Target: a cold-shock protein from unclassified Candidatus Rokubacteria, possibly a single domain of it: MDGQIKFYDESTAWGIILGDDGGLYVVRGTLRSGPPLQVGDRVVFEPRAAPGGPRAAGVQRVASAEVPPKTKE

Starting nanobody, numbered sequentially along the chain: QVQLQESGGGLVQAGGSLRLSCAASGSISSDNMMGWYRQAPGKQRELVAAILSSGSTYYANSVKGRFTISRDNAANTVYLQMNSLKPEDTAVYYCNVIIYISEDDDEAYWGQGTQVTVSS

Structure prediction before any mutation:
Amino acid sequence: MDGQIKFYDESTAWGIILGDDGGLYVVRGTLRSGPPLQVGDRVVFEPRAAPGGPRAAGVQRVASAEVPPKTKE
Amino acid sequence: QVQLQESGGGLVQAGGSLRLSCAASGSISSDNMMGWYRQAPGKQRELVAAILSSGSTYYANSVKGRFTISRDNAANTVYLQMNSLKPEDTAVYYCNVIIYISEDDDEAYWGQGTQVTVSS
């Protein structure tokens, strides 16, 4: 699912994602590479039902610029 | 095991104020997010505000500037100060805590809910 970072606290790595379905998803974690998640970042994630409510798993930043892909994809 | 008990709900006129409290019993690790959710009749439960152990806060746009979340770590209590209440704030309000265990695993606890009714 695609969505956008609405809140991210770098000191704790907790955040909130607004999914393209209109749902709010809790995220906990940092990206493996690149700059920290920031408010406004476009992301792709796996939505999960969890005991604490909707969660975002496997969060990855999506390239938001119109820069062509590095490979023929 | 953690138990959460909400209090402070009730009936209030539009423009009024209420303060919700959520007291936690038991031990909570420091790596957590506490929050308030609400559910109006016929709607999905929605996140209203969240507060981290760092003190960082999040507010849904519909309540930003009117609601303030705070926590007292010594009392294991989270608060929601609700000012300038509107009829559309009418809902059952639930507090929760999400305790981080690992990337794919956390513990979560919910309160029973407290009714907030805002009359026009």

All structures and binding effects here were computed, and none was measured.

## Round 1: D31N

With D31N in place, the binder was predicted to underperform the parent sequence, the best design so far, and the edit was dropped. In CDR1, D31 had formed a hydrogen bond to the target's W14 and a salt bridge with its R28. The neutral asparagine kept only the hydrogen bond, and a salt bridge between binder D104 and target R48 also disappeared. The lost charge pairing, with nothing in its place, may have explained the decline.

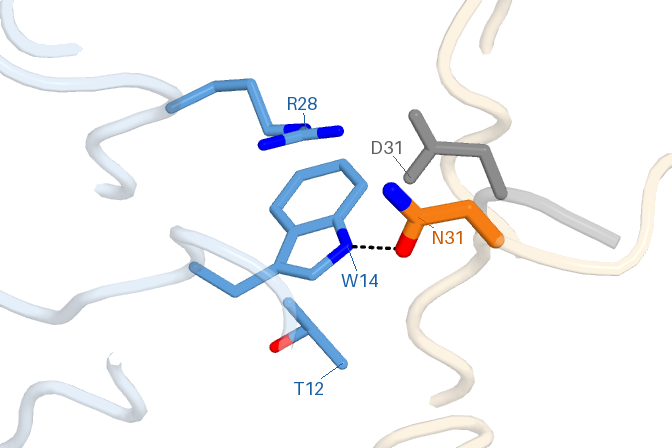
D31N near target T12, W14 and R28, with the old side chain gray, the new one orange and target residues blue. In every panel, a dashed line is a polar contact in that particular model; the text follows the consensus of the predictions, so the two can differ.

## Round 2: Y58S+I98V

Against the parent sequence, Y58S+I98V likely lost on predicted binding and was discarded. Y58 in CDR2 had rested on the target's F7 and I16, while I98 in CDR3 had met its W14, V26 and G52. The variant could not be placed reliably. Both edits removed bulk from a largely hydrophobic contact, a plausible cost that could not be assigned to either alone.

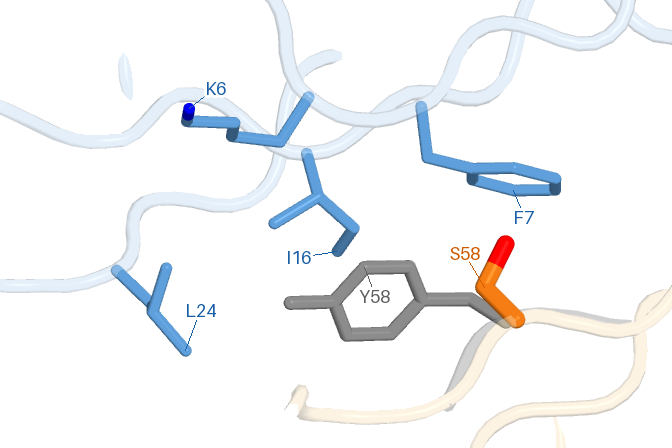
Y58S, laid onto the earlier design's pose, with target K6, F7, I16 and L24.

## Round 3: S56I

The edit was S56I, and its predicted standing was below the parent sequence, which stayed. S56 in CDR2 had lain against the target's F7 and D9 and hydrogen-bonded to D9. Isoleucine touched both but had no hydroxyl for the bond.

Elsewhere, binder A50 and Y58 gained contact with target W14, and binder L52 with target T12. However, binder D31 lost its hydrogen bond to W14, and binder M33 came away from target I16 and V26. This reshuffling suggested that the branched side chain was too bulky for the site.

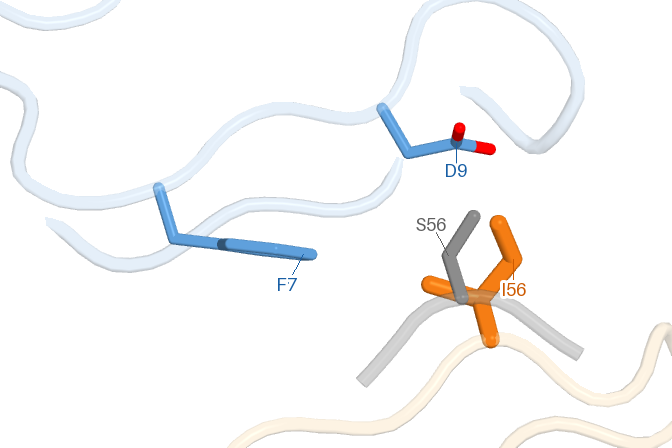
S56I with target F7 and D9.

## Round 4: S56M

With S56M in place, the binder was expected to underperform the parent sequence, so serine stayed. No dependable binding arrangement emerged. Methionine is more flexible than isoleucine but still much larger than serine, so limited room beside the target's F7 and D9 remained a reasonable inference.

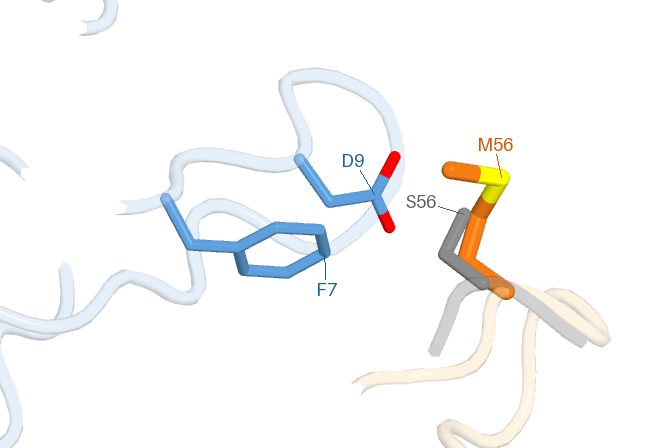
S56M beside target F7 and D9.

## Round 5: S56G+D106Y

Against the parent sequence, S56G+D106Y likely tied on predicted binding, and it was not adopted. Glycine lost serine's contact with the target's D9 and only grazed its F7. In CDR3, tyrosine gave up D106's salt bridge with target R55, instead lying against W14, R28 and R55 and hydrogen-bonding to the R28 backbone. Binder M33 lost contact with target I16, and the salt bridge from binder D104 to target R48 vanished. The tyrosine's broader reach may have offset these losses, but the edits were not tested separately.

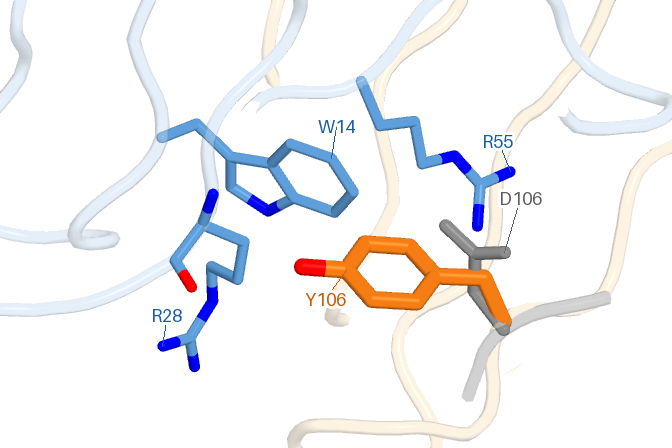
D106Y with target W14, R28 and R55.

## Round 6: M33S+D106W

The pair M33S+D106W stood below the parent sequence in predicted binding and was set aside. M33 in CDR1 had covered the target's W14, I16 and V26, a nonpolar patch that a short, polar serine would be unlikely to fill. Tryptophan at 106 removed the charge that had paired with target R55. Either could have hurt, and the modelled complex was too uncertain to say which.

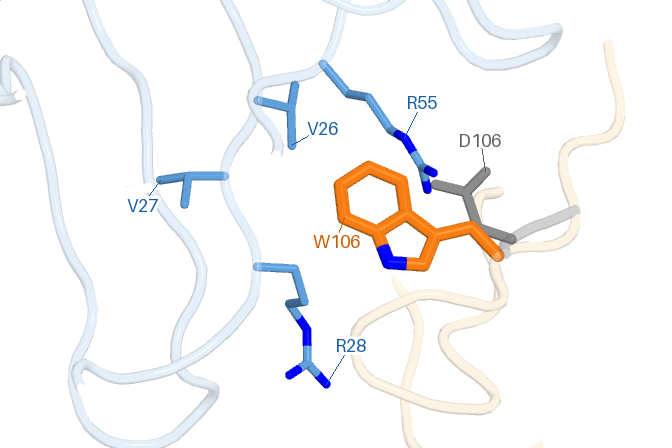
D106W with target V26, V27, R28 and R55.

## Round 7: Y58V+D106E

With Y58V+D106E in place, the binder was predicted to underperform the parent sequence, and neither edit was kept. The variant had no trustworthy placement on the target. Valine removed the ring that had rested on target F7 and I16, whereas glutamate preserved the negative charge facing target R55. Chemically, the valine was the likelier liability, although this round did not isolate it.

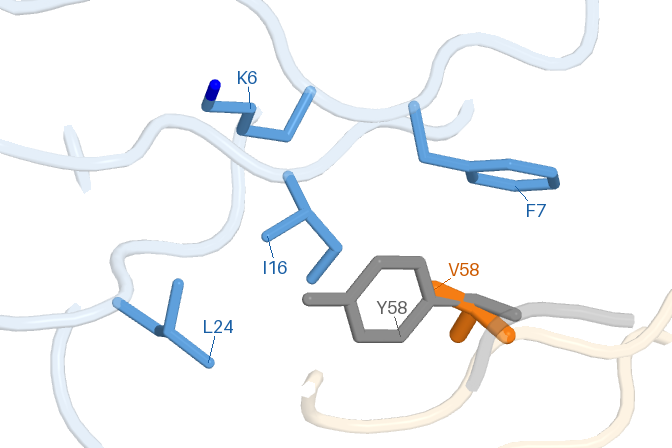
Y58V with target K6, F7, I16 and L24.

## Round 8: D31E+M33L

Against the parent sequence, D31E+M33L likely lost on predicted binding and went no further. Both CDR1 edits were conservative. Glutamate lengthened the acid that had paired with target R28, and leucine put a branched chain where methionine had met target W14, I16 and V26. Shape may have mattered here as well as chemical class, but no reliable geometry was available to show it.

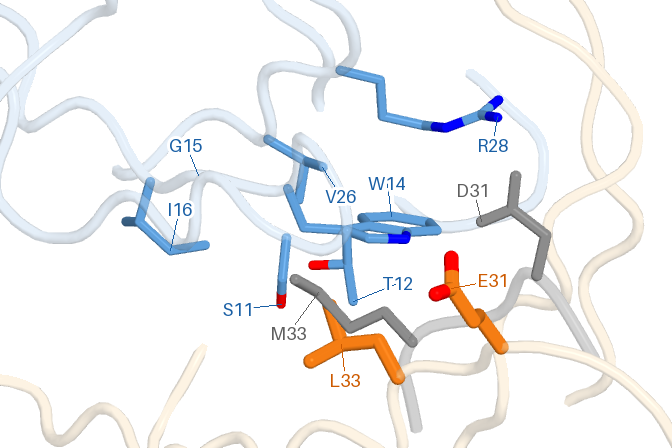
M33L and D31E with target S11, T12, W14, G15, I16, V26 and R28.

## Round 9: S56R+A108I

The edits were S56R+A108I, and their predicted standing was far below the parent sequence. Both were dropped. Arginine might in principle have paired with the target's D9, but it was another large side chain at position 56. Isoleucine added bulk in CDR3, where A108 had sat against the target's loop residue P51. Crowding at either site was possible, though the variant's position on the target remained unresolved.

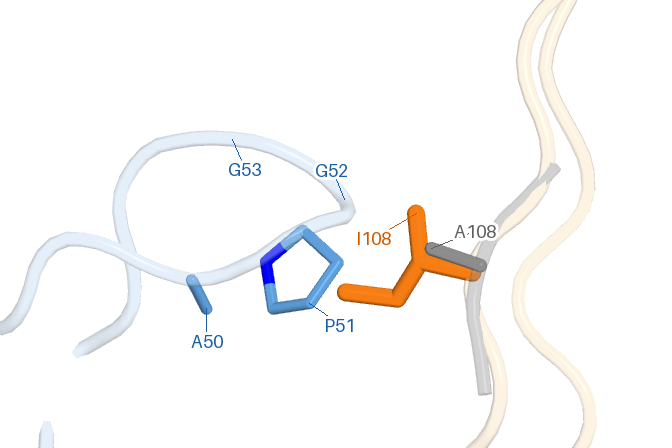
A108I, laid onto the earlier design's pose, with target A50, P51, G52 and G53.

## Round 10: Y58F+A108M

With Y58F+A108M in place, the binder was expected to underperform the parent sequence, which was retained. Phenylalanine kept a ring for the target's F7 and I16 and shed only a hydroxyl, while methionine again enlarged the residue facing target P51. Alanine might have suited that spot better, but with paired edits and no convincing model of the complex, this stayed tentative.

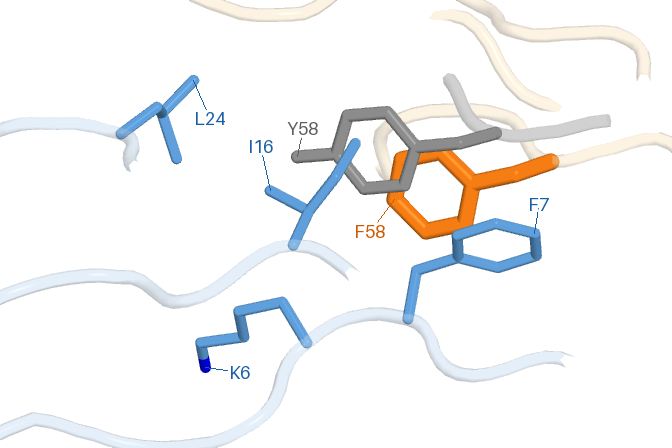
Y58F with target K6, F7, I16 and L24.

## Round 11: S56P

Against the parent sequence, S56P likely lost on predicted binding and was discarded. The binder settled into no well-defined position. Besides removing the hydroxyl that had bonded to the target's D9, proline added a ring and restricted the backbone, which may have distorted CDR2.

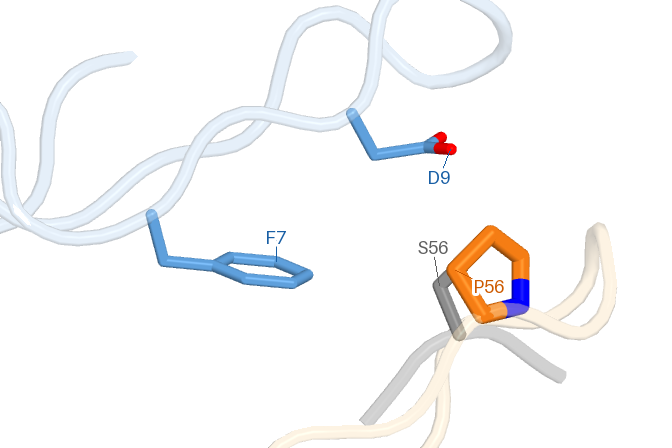
S56P next to target F7 and D9.

## Round 12: Y58W

The edit was Y58W, and its predicted standing was above the parent sequence, which it replaced. Tryptophan kept tyrosine's contacts with the target's F7 and I16 and extended to L24, although binder M33 lost touch with I16. The larger ring system probably covered more of this hydrophobic strand surface. That reading also fitted the predicted losses of the pairs that had put smaller residues at 58.

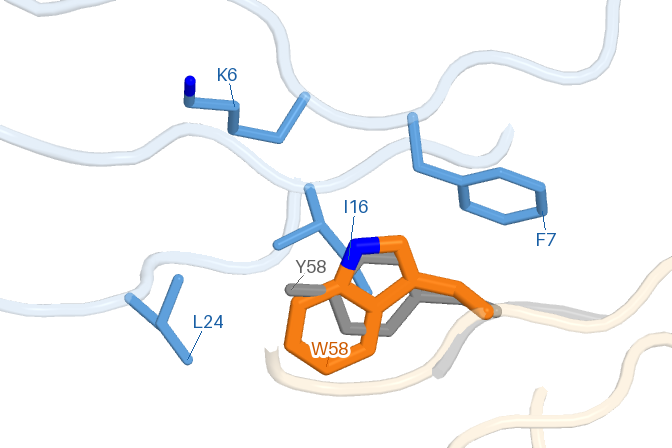
Y58W with target K6, F7, I16 and L24.

## Round 13: L52T

With L52T in place, the binder was predicted to outperform the parent sequence, and the edit was carried forward with Y58W. L52 in CDR2 had nestled against the target's F7, D9 and W14. Threonine held those contacts and added a hydrogen bond to D9, while binder S54 gained one to target S11. A methyl group and a hydroxyl together seemed to suit a site where aromatic rings flanked an acid.

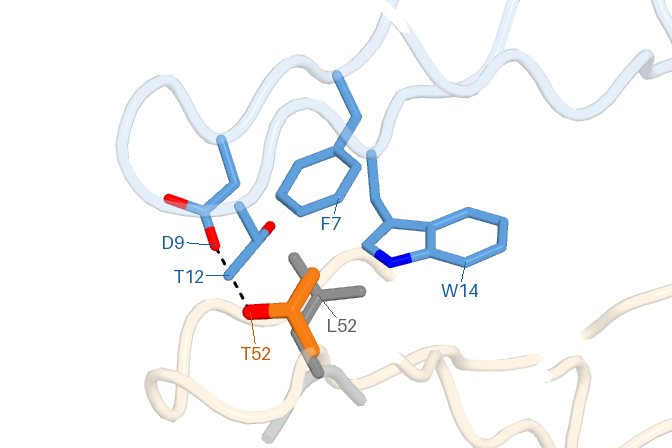
L52T with target F7, D9, T12 and W14.

## Round 14: N32W+S56A

Against the parent sequence, N32W+S56A likely won on predicted binding, and both edits were kept. In CDR1, tryptophan only brushed the target's W14, as asparagine had. Alanine preserved serine's contacts with target F7 and D9, and serine's hydrogen bond to D9 had already been absent from the parent sequence. Binder D31 lost its hydrogen bond to W14. These contacts did not explain the gain, and neither edit could be credited alone, but alanine fitted the idea that position 56 needed to stay small.

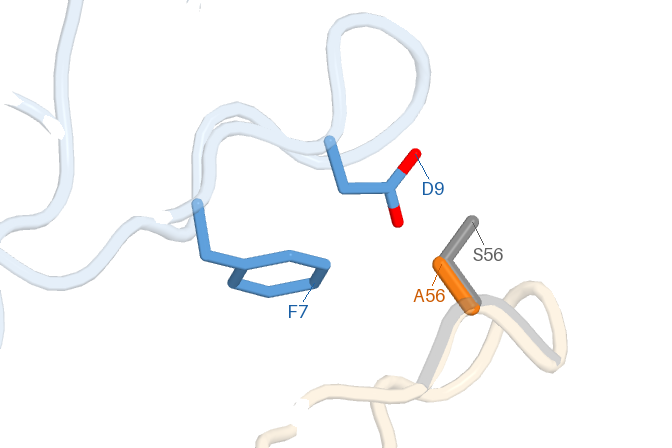
S56A with target F7 and D9.

## Round 15: D31L

The edit D31L stood below the parent sequence in predicted binding and was dropped. It exchanged aspartate's salt bridge with the target's R28 for nonpolar contact with the loop residue T12. Leucine's side chain cannot form hydrogen bonds, so it probably offered too little to make up for the lost polar interaction.

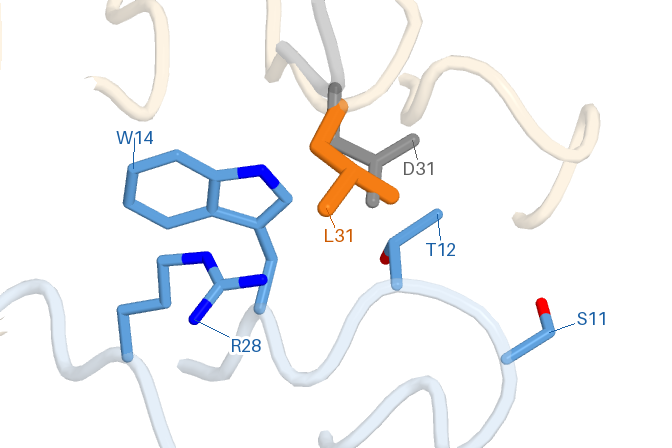
D31L with target S11, T12, W14 and R28.

## Round 16: S54K

With S54K in place, the binder was predicted to match the parent sequence, so serine stayed. In CDR2, S54 had hydrogen-bonded to the target's D9 and S11. Lysine gave up those bonds and lay along target S11 and T12, forming no salt bridge with D9. The new contact with the loop may have roughly balanced the loss.

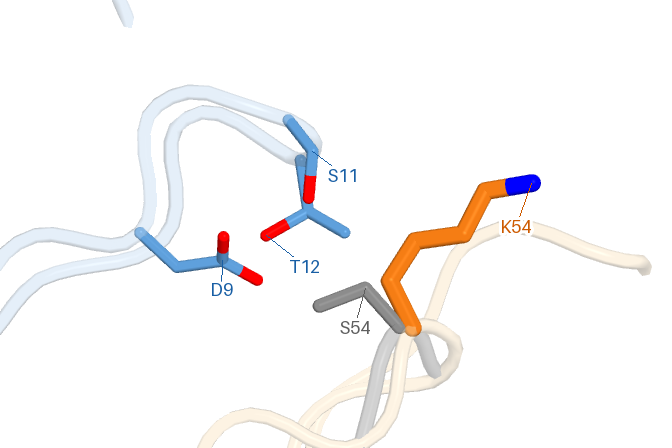
S54K with target D9, S11 and T12.

## Round 17: D31N+D106E

Against the parent sequence, D31N+D106E likely won on predicted binding, and both edits were carried forward. Asparagine gave up the salt bridge with the target's R28, but rested on T12 and hydrogen-bonded to both the T12 backbone and W14. The longer glutamate maintained the salt bridge with target R55.

Each edit had appeared in a predicted loss before, D31N alone and D106E with Y58V. In round 1, asparagine had added no contact, whereas here it gained polar partners, perhaps because the intervening edits had changed its surroundings. Its share of the gain could not be separated from glutamate's.

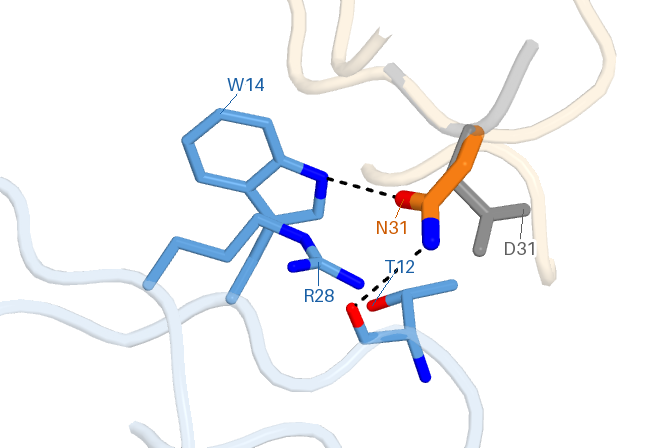
D31N with target T12, W14 and R28.

## Round 18: S53Q

The edit was S53Q, and its predicted standing was about level with the parent sequence, which was retained. Both serine and glutamine at this CDR2 position made only glancing contact with the target's T12, and binder M33 lost a contact with target F7. Position 53 appeared too peripheral for the longer side chain to matter much.

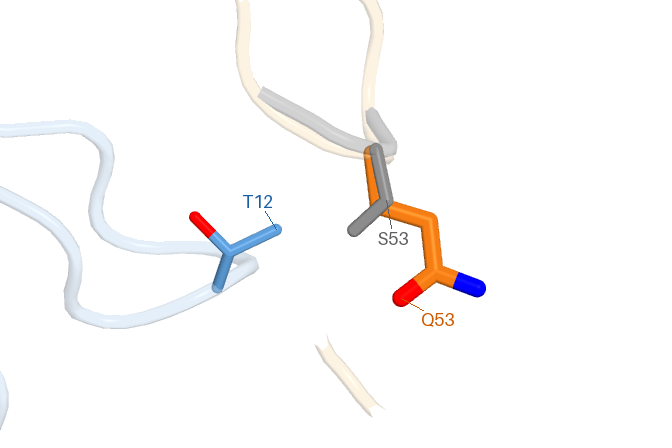
S53Q with target T12.

## The final design and the target's preferences

The best design came from round 17 and carried D31N+N32W+L52T+S56A+Y58W+D106E. It was predicted to bind far better than the starting nanobody, with a confidently modelled interface.

Final sequence: QVQLQESGGGLVQAGGSLRLSCAASGSISSNWMMGWYRQAPGKQRELVAAITSSGATWYANSVKGRFTISRDNAANTVYLQMNSLKPEDTAVYYCNVIIYISEDDEEAYWGQGTQVTVSS

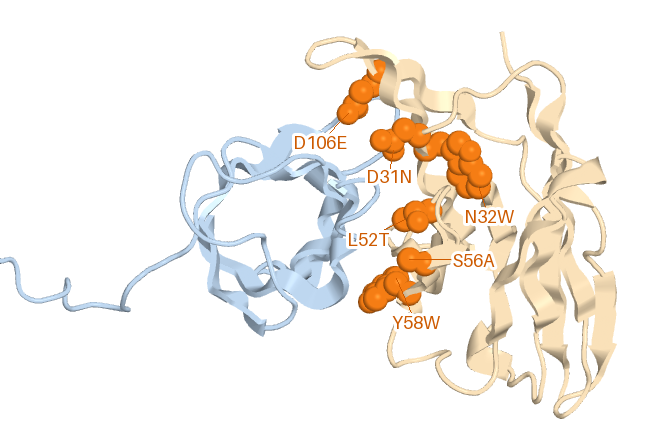
The whole final complex, with the target pale blue, the binder pale orange and side chains that differ from the start as orange spheres.

The predictions favored hydrophobic cover for the target's strand residues F7, W14, I16, L24 and V26. Binder M33, W58 and I98 supplied much of it, with the clearest evidence for a large aromatic residue at 58. Around target D9 and S11, they favored compact side chains: threonine at binder 52 for both packing and a hydrogen bond, a small residue such as alanine at 56, and serine at 54, where lysine was also tolerated.

At binder 31, the models favored a polar partner for target T12 and W14, with asparagine succeeding only in the later sequence and alongside E106. That acid paired with target R55, while binder Y100 rested on target R28 and W32 bonded to W14 through its backbone. Binder N96, A108 and W110 held the target's P51–G52 loop through packing and hydrogen bonds to its backbone.

The predictions argued against bulky residues or proline at binder 56, and against leucine at 31. Less firmly, since those edits came only in pairs, they argued against shrinking 58 or 98, replacing M33 and enlarging A108.